# Editing a minibinder against a bacterial SET domain protein

The target was a bacterial SET domain-containing protein, and the sequence used may be just one domain of it. Its binding site combined a short, hydrophobic helical stretch with nearby strands and loops rich in polar and charged side chains.

Target sequence: MNKKSRSYRPLPNFLTISKSRIEGVGVFAKSIIPVGTDLGMSHIFDSRFPDGYIRLSLGAFINHHDIPNCKAVISKLDPEVGEIKHIRLKTIKQISAGDELTVEYIINILDNPNWEYDYEISQ

Starting minibinder, 84 residues: NPPVDFKIRTEKDKEIFERILELVKQLYAAEPGSPEHKKLKEQIVQLLLEFGERNEAAEPDPVKREAIKRMFERAAEYIKKKNQ

Predicted complex (target, then binder):
């Protein structure tokens, strides 16, 4: 079945942005989130941007924590957008409603070298 | 602390980052404790520290710069201790 093109949704409807006790604002669960939930894209790699990527809402507002409840993996495929080199976030714990989502990028990437990443379109 | 992302600003940054990813794939395929596994860990640590220094140099905010430094130091330490 062919999907019709539509706007990418940068923040799942069960997430919200609110004041954080960690720093500034953060990403929070509106309802219980099971472990292993795919949250979507946080960063899209593109060399035209100063740091080599553009942050989507998820990546812009999620806070860092040394003991995170989400992990980051590199992927080259999004089920809605198609081929796109990006960073994807997934939960690694069940998250209660009202709890803040957090990540630690480098170690999480080092722990998931093969998750959905198999294609190099740019160098 | 503020969100701390790594930076890929130049072709050299990209080369280092992609090399780290490639070596990590090899590390997962190598036998833990073997000479190859130990050598791969050493190579990954060196590249993480180099990448970290380049990221620090590219960050003007001293608070974020310190967070970047700590992020890469933790990553290097994690690799050193992996499967040991």
């Amino acid at each position: 079945m062919n999907k019709k093109s539509r706007s990418y949704r940068p923040l799942p409807n069960f997430l919200t942005i609110s004041k954080s006790r960690i720093e500034g604002v953060g990403v929070f669960a509106k309802s219980i989130i099971p472990v292993g939930t795919d949250l979507g894209m946080s960063h899209i790699f593109d060399s035209r941007f100063p740091d080599g990527y553009i942050r989507l809402s998820l990546g812009a507002f999620i806070n860092h924590h040394d003991i995170p409840n989400c992990k980051a993996v590199i992927s080259k495929l999004d089920p809605e957008v198609g081929e796109i080199k990006h960073i994807r976030l997934k939960t690694i714990k069940q998250i209660s409603a009202g709890d803040e989502l957090t990540v630690e990028y480098i170690i999480n990437i080092l722990d998931n070298p093969n998750w959905e990443y198999d294609y190099e379109i740019s160098q | 602390n503020p969100p701390v992302d790594f930076k890929i600003r130049t072709e050299k940054d990209k080369e280092i980052f992609e090399r780290i990813l490639e070596l990590v794939k090899q590390l997962y395929a190598a036998e833990p404790g073997s000479p190859e596994h130990k050598k791969l860990k050493e190579q990954i640590v060196q590249l993480l520290l180099e990448f970290g220094e380049r990221n620090e140099a590219a960050e003007p905010d001293p608070v974020k710069r310190e967070a970047i430094k700590r992020m890469f130091e933790r990553a290097a330490e994690y690799i050193k201790k992996k499967n040991q």

At the start, the binder's three helices gathered around target Ile106, Ile107 and Leu110, while its N-terminal loop ran past target His43, Tyr53 and Arg55. All structures and changes in binding described here were computed, and none was measured. A script chose the edits, and each variant was made from and compared with the best design so far, called the reference. Edits came in pairs, so explanations for any single one are inferences.

## 1. F72T and R74Q

In the binder's third helix, Phe72 rested on target Ile106, and Arg74 formed salt bridges with target Asp66 and Glu104. With both replaced, predicted affinity fell sharply. No reliable bound arrangement emerged, plausibly because a large hydrophobic side chain and a charge pairing were removed together.

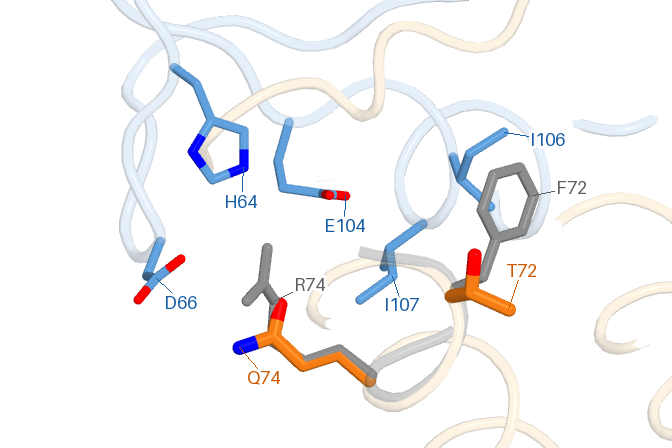
F72T and R74Q are overlaid on the earlier pose near target Asp66, Glu104 and Ile106, with old side chains gray, new ones orange and target residues blue. Throughout, dashed lines are the polar contacts of just the one model drawn; the text goes by what most predictions agree on, which may be fewer bonds.

## 2. F6R and K14S

Binder Phe6, in the N-terminal loop, sat among target Phe45, Ile87, Ile106 and Ile109, while Lys14 in the first helix touched target Gln123. The variant was a far poorer predicted binder and could not be placed with certainty. The likely problem was arginine, whose charge is costly to bury among nonpolar groups.

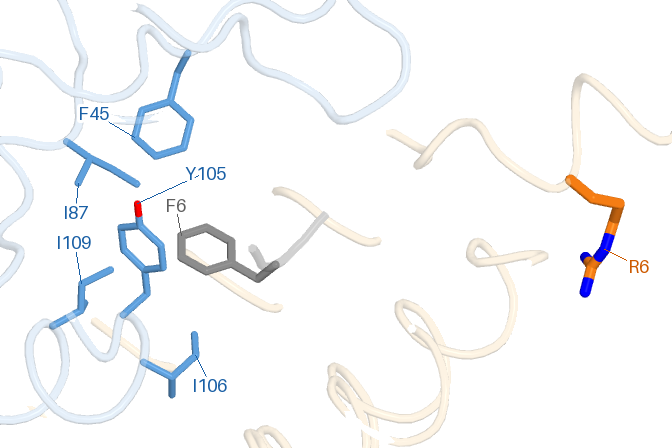
F6R is superimposed on the earlier pose beside target Phe45, Ile87, Ile106 and Ile109.

## 3. P3K and Y28H

Binder Pro3 only grazed target Ile62 and Asn63. Tyr28, in the first helix, hydrogen-bonded to target Asp111 and the Leu110 backbone and leaned on target Pro113. The modelled interface improved, making this variant the reference.

The binder shifted, and Lys3 lay along target Ala60 and Phe61, with hydrogen bonds to target Glu23, Asn63 and the Val25 backbone. His28 still touched target Asp111 and Pro113 but lacked tyrosine's hydrogen bonds. Lysine's long stem and polar tip may have more than compensated, although neither edit was tested alone.

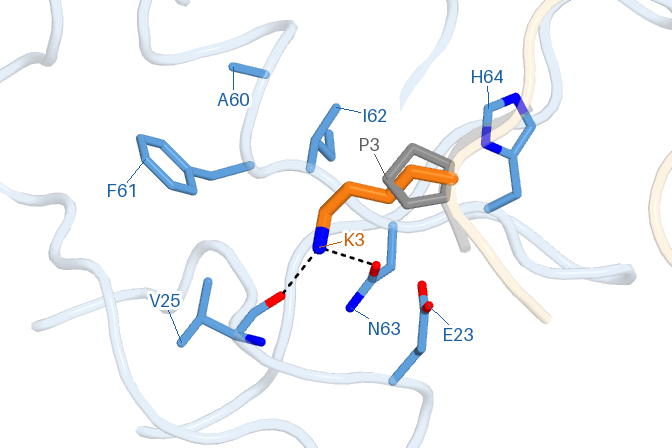
P3K is shown with target Glu23, Val25, Ala60, Phe61 and Asn63.

## 4. N1S and F72L

Binder Asn1 brushed target Ile22, Glu23 and His64, and binder Phe72 contacted target Ile106. The modelled interaction got much weaker, leaving no dependable pose. Since leucine is also hydrophobic, the size or shape of the ring may have mattered, though the terminal edit could have contributed.

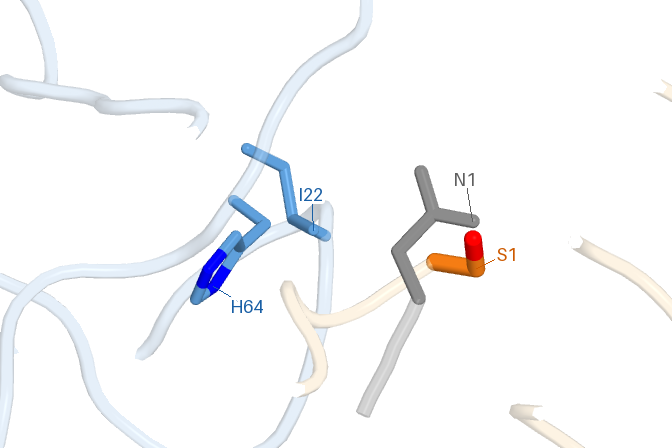
N1S is overlaid on the earlier pose near target Ile22 and His64.

## 5. A75M and I79Q

Ala75 and Ile79, a turn apart on the binder's third helix, met target Ile106 and Leu110, respectively. This pair of edits underperformed badly in silico. Met75 reached target Ile106 and Ile107, but Gln79 hardly met Leu110, and binder Phe6 lost target Ile109. Methionine probably crowded a close fit, while glutamine put a polar amide beside a hydrophobic surface.

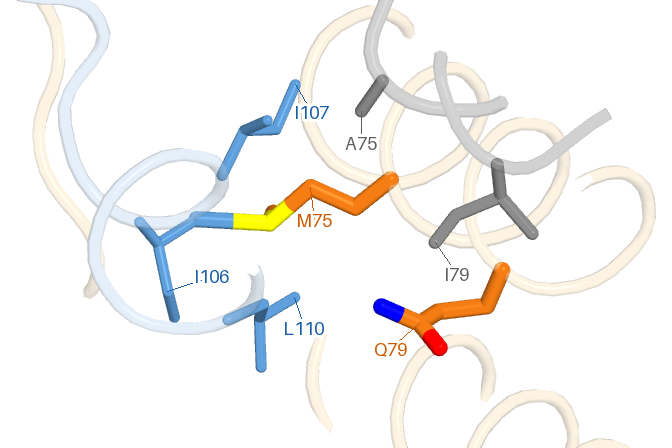
A75M and I79Q appear opposite target Ile106, Ile107 and Leu110.

## 6. V4T and I20V

The backbone of binder Val4 hydrogen-bonded to target His64, and Ile20 in the first helix skimmed target Leu110. Predicted affinity fell. Thr4 lacked that hydrogen bond, binder Lys3 lost its bond to target Glu23, and Val20 remained marginal. A small displacement of the loop backbone could account for the result.

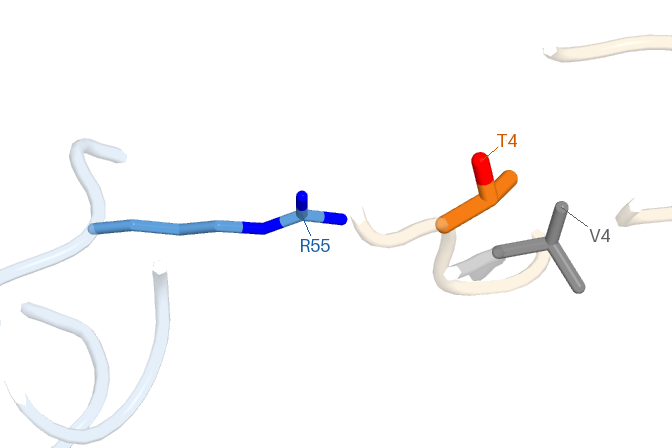
V4T is shown near target Arg55.

## 7. R9K and R74I

Binder Arg9, in the loop, made glancing contact with target Ile121, whereas Arg74 paired with target Asp66 and Glu104. The modelled interface deteriorated severely, and the binder's placement became uncertain. Isoleucine offers carboxylates neither a charge nor a hydrogen bond, which makes it the likelier cause.

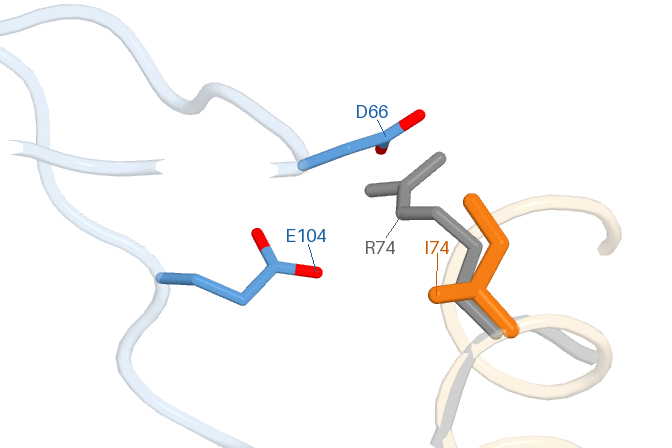
R74I is superimposed on the earlier pose beside target Asp66 and Glu104.

## 8. V4D and R74H

Binder Val4 contributed a backbone hydrogen bond to target His64, and Arg74 bridged target Asp66 and Glu104. Predicted affinity rose, and both edits were carried forward in a new reference.

Asp4 formed a salt bridge with target Arg55 and hydrogen bonds with target His43 and Tyr53, the partners binder Asp5 had at the start. Asp5 now bonded to the backbone of target Tyr105. His74 lay against target Asp66 and Ile107 and hydrogen-bonded to Glu104. The gain may reflect a better-anchored loop, a ring suited to both polar and nonpolar neighbours, or both.

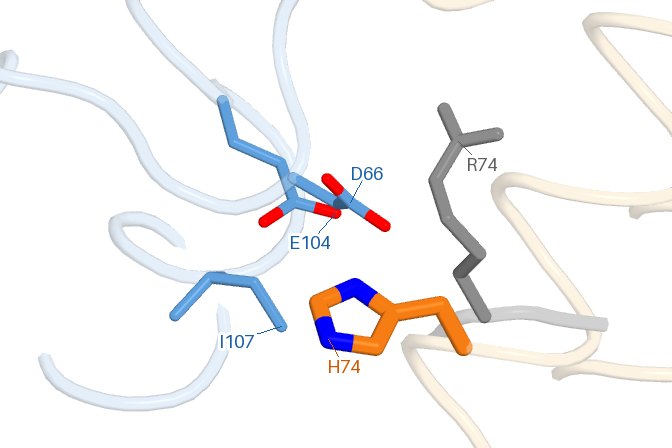
R74H is shown with target Asp66, Glu104 and Ile107.

## 9. D13E and K82L

Asp13 in the binder's first helix had no lasting target contact, while Lys82 near the C-terminus formed a salt bridge with target Asp111. The result was a poorer predicted binder. Neither new residue engaged the target steadily, and binder Leu21 lost target Trp115, among other losses. The missing salt bridge had probably helped secure this edge of the interface.

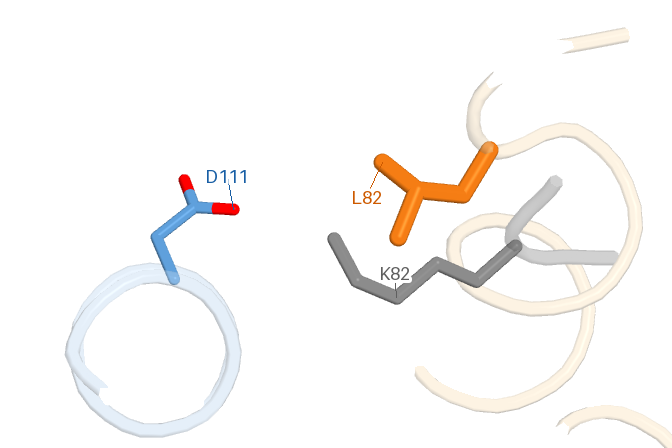
K82L appears beside target Asp111.

## 10. K25Q and Y78F

Binder Lys25, in the first helix, lightly touched target Pro113. Tyr78, in the third, rested on target Ile107 and hydrogen-bonded to Asp111. The modelled interaction got weaker.

Gln25 settled on target Pro113, and Phe78 traded the hydrogen bond for contact with target Leu110. The binder also shifted, with its Asp5 taking over target Arg55 from Asp4 and releasing the target Tyr105 backbone. That rearrangement may have outweighed the added packing.

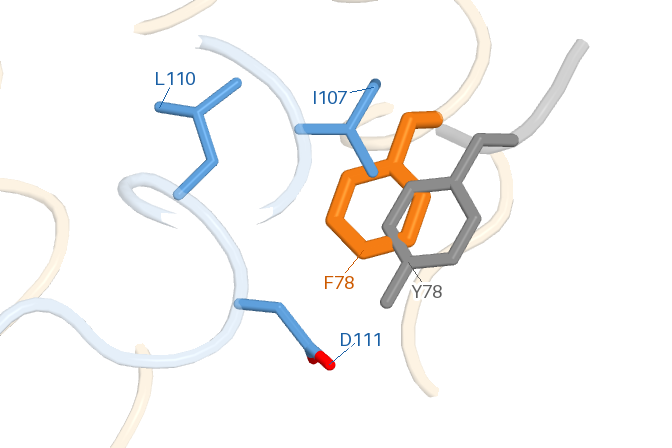
Y78F is shown against target Ile107, Leu110 and Asp111.

## 11. R9K and K25R

These edits conserved charge at binder Arg9 and Lys25, which grazed target Ile121 and Pro113, respectively. In silico, the variant underperformed the reference. Lys9 had no steady partner, while Arg25 touched target Pro113 and Asn114 and bonded to the Pro113 backbone. However, binder Leu21 lost target Trp115 and binder Lys14 lost target Tyr119, so the new contacts may have displaced more useful ones.

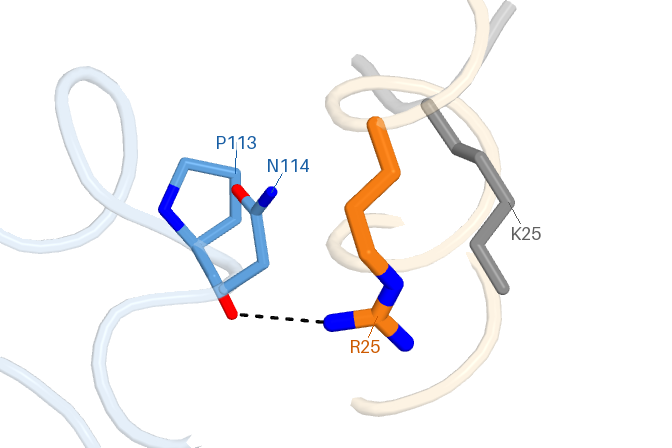
K25R appears next to target Pro113 and Asn114.

## 12. K64A and A75L

On the binder's third helix, Lys64 just reached target Glu23, and Ala75 sat against target Ile106. Predicted affinity dropped steeply, with no trustworthy complex to inspect. Together with the earlier methionine, this suggested that position 75 had little room for a large side chain, even a hydrophobic one.

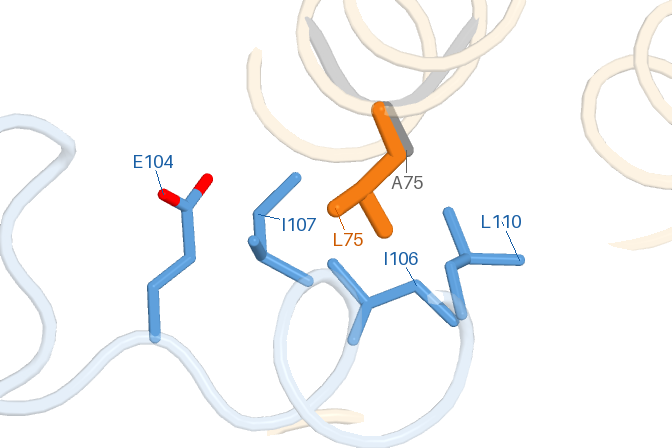
A75L is overlaid on the earlier pose near target Ile106, Ile107 and Leu110.

## 13. K3P and H74R

Both edits restored starting residues. Binder Lys3 had engaged target Val25, Ala60, Phe61 and Asn63, and His74 had engaged target Asp66, Glu104 and Ile107. The modelled interface deteriorated greatly.

Pro3 merely brushed target Glu23, and Arg74 formed a salt bridge with target Glu104 but missed Ile107. Proline cannot donate lysine's hydrogen bonds, which probably explains part of the loss, though the two reversions were not separated.

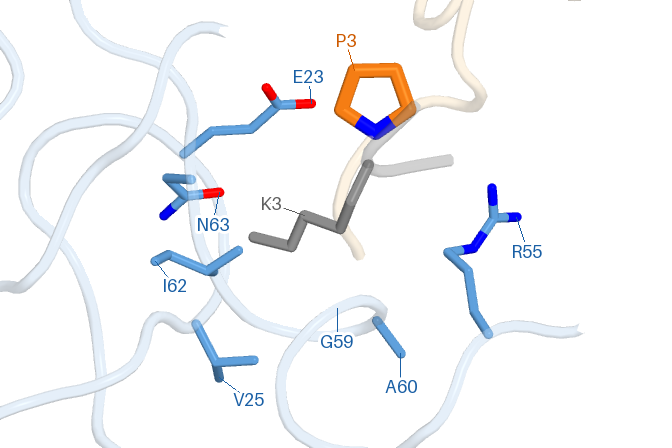
K3P is shown near target Glu23, Val25, Ala60 and Asn63.

## 14. I8T and I44L

Binder Ile8, in the loop, lay against target Tyr117 and Tyr119, and Ile44 in the second helix skimmed target Leu110. Predicted affinity was essentially unchanged, so the reference stayed. Thr8 kept only a faint contact with target Tyr119, but Leu44 closed onto target Leu110, and binder Phe17 moved from target Tyr117 to Tyr119. The gains and losses may have cancelled.

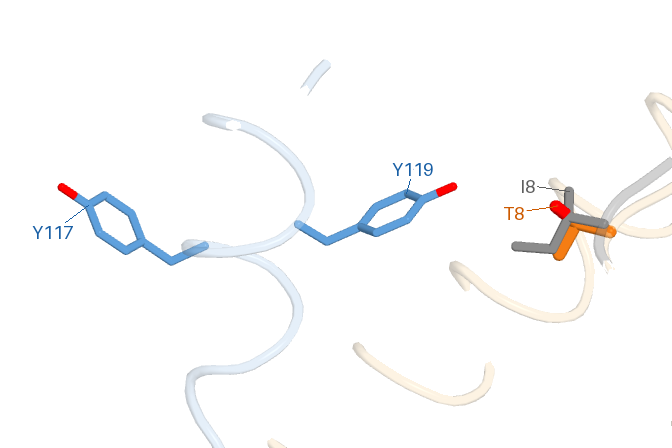
I8T appears beside target Tyr117 and Tyr119.

## 15. L21I and K25D

In the binder's first helix, Leu21 contacted target Trp115, and Lys25 lay at the fringe of target Pro113. This variant was a much poorer predicted binder and had no well-defined pose. Isoleucine branches close to the backbone and may have fitted the tryptophan badly, while aspartate brought negative charge toward an already acidic stretch of the target.

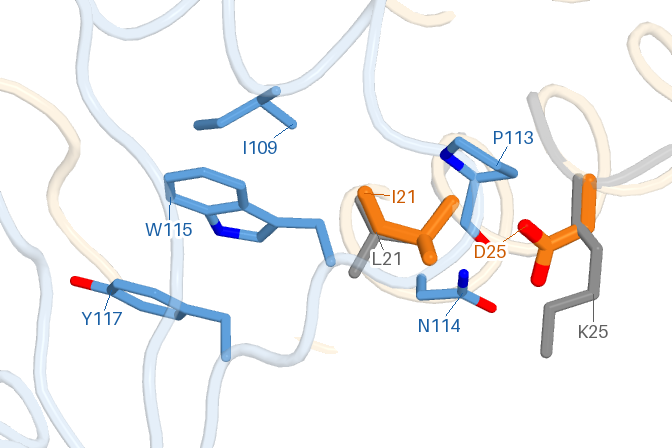
L21I and K25D are superimposed on the earlier pose near target Pro113, Asn114 and Trp115.

## 16. E11Q and Y78F

Binder Glu11, in the first helix, scarcely reached target Ile121, while Tyr78 touched target Ile107 and hydrogen-bonded to Asp111. The variant outperformed the reference in silico and replaced it.

Gln11 had no steady target contact, and Phe78 covered target Ile107, Leu110 and Asp111. Binder Phe17 also gained target Tyr119. Phenylalanine plausibly suited this largely hydrophobic patch, but it had made the same contacts in variant 10, which fared worse. The partner edit therefore mattered: K25Q may have hurt, or E11Q may have helped in a way its contacts did not reveal.

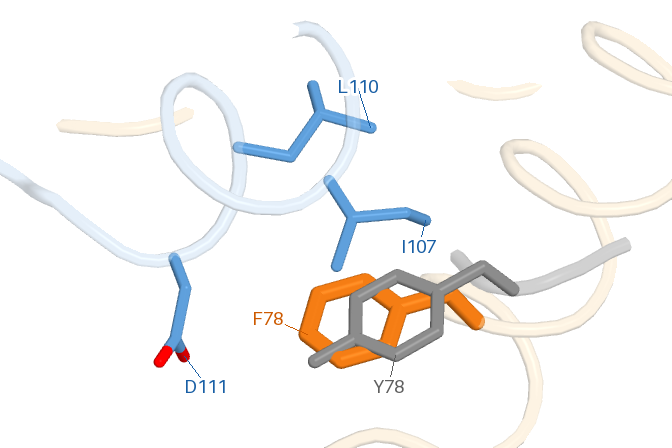
Y78F appears with target Ile107, Leu110 and Asp111.

## 17. K7R and E15K

Neither Lys7 in the binder's loop nor Glu15 in its first helix consistently touched the target. The modelled interaction held about level, and the edits were not kept. Arg7 gained a salt bridge with target Asp51, Lys15 found no partner, and binder Phe72 lost target Ile106. Surface salt bridges often add little because water competes for both charges, and the lost packing may have offset any benefit.

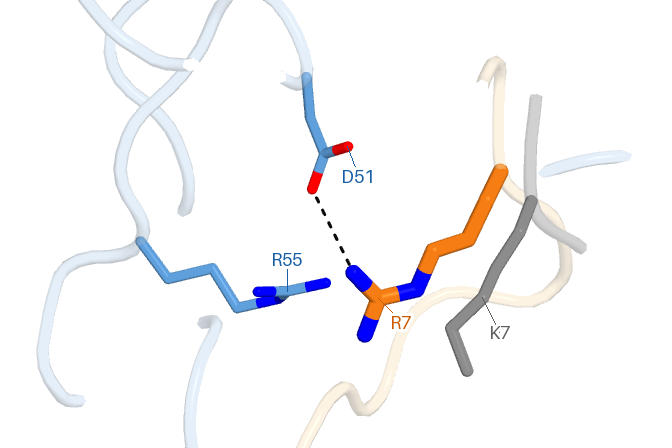
K7R is shown with target Asp51 and Arg55.

## 18. K3Y and H74N

Binder Lys3 hydrogen-bonded to target Asn63 and the backbones of Val25 and Phe61. Binder His74 bonded to target Glu104 and rested on Asp66 and Ile107. Predicted affinity fell by a wide margin.

Tyr3 moved to a different patch, target Phe45, Tyr53 and Tyr117, and binder Asp5 lost its bonds to the target backbone. Asn74 made only slight contact with target Asp66 and Ile107. The aromatic ring probably rerouted the loop, and asparagine may have been too short to replace histidine.

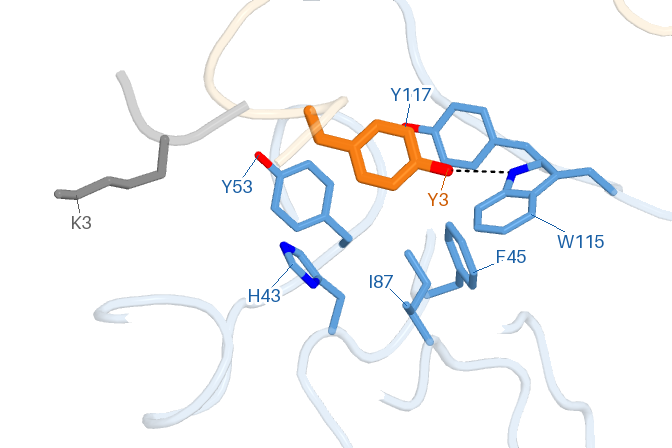
K3Y is shown near target Phe45, Tyr53 and Tyr117, with the old binder overlaid on the new pose.

## The resulting design

Variant 16 was the best overall and a far better predicted binder than the start, with a confidently modelled interface. It carried P3K, V4D, E11Q, Y28H, R74H and Y78F.

Final sequence: NPKDDFKIRTQKDKEIFERILELVKQLHAAEPGSPEHKKLKEQIVQLLLEFGERNEAAEPDPVKREAIKRMFEHAAEFIKKKNQ

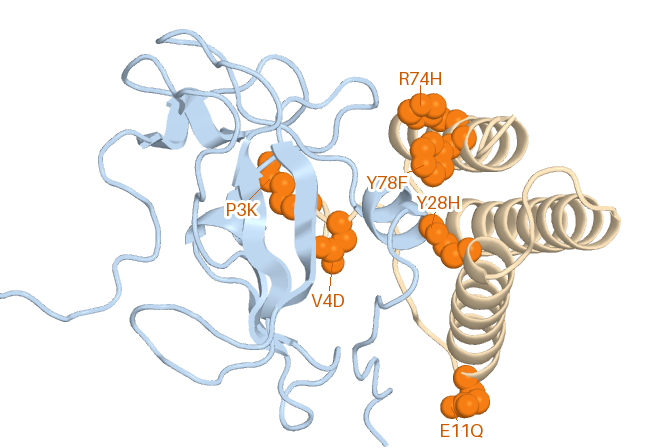
The whole final complex shows the target in pale blue and the binder in pale orange, with side chains that differ from the start as orange spheres.

## What this target wants from a binder

The predictions favored close hydrophobic cover over target Ile106, Ile107, Ile109 and Leu110. Binder Phe6, Phe17, Phe72 and Phe78 supplied aromatic rings, supported by Val24, Leu48, Met71, Ile79 and a small Ala75. Binder Leu21 and Ile8 extended the packing to target Trp115 and Tyr119.

Around that core, they favored specific polar partners on the binder: Lys3 for target Asn63 and nearby backbone, Asp4 for target His43, Tyr53 and Arg55, Asp5 for the backbone of target Tyr105 and Ile106, His74 for target Glu104, and Lys82 for target Asp111.

With the caution that edits were always paired, the predictions argued against a charge at binder position 6, smaller side chains at 72, bulk at 75, a polar residue at 79, and replacing Lys3, Lys25, His74 or Lys82. Extra contacts at the rim brought no predicted gain when established ones were given up for them, as with arginine at positions 7 and 25.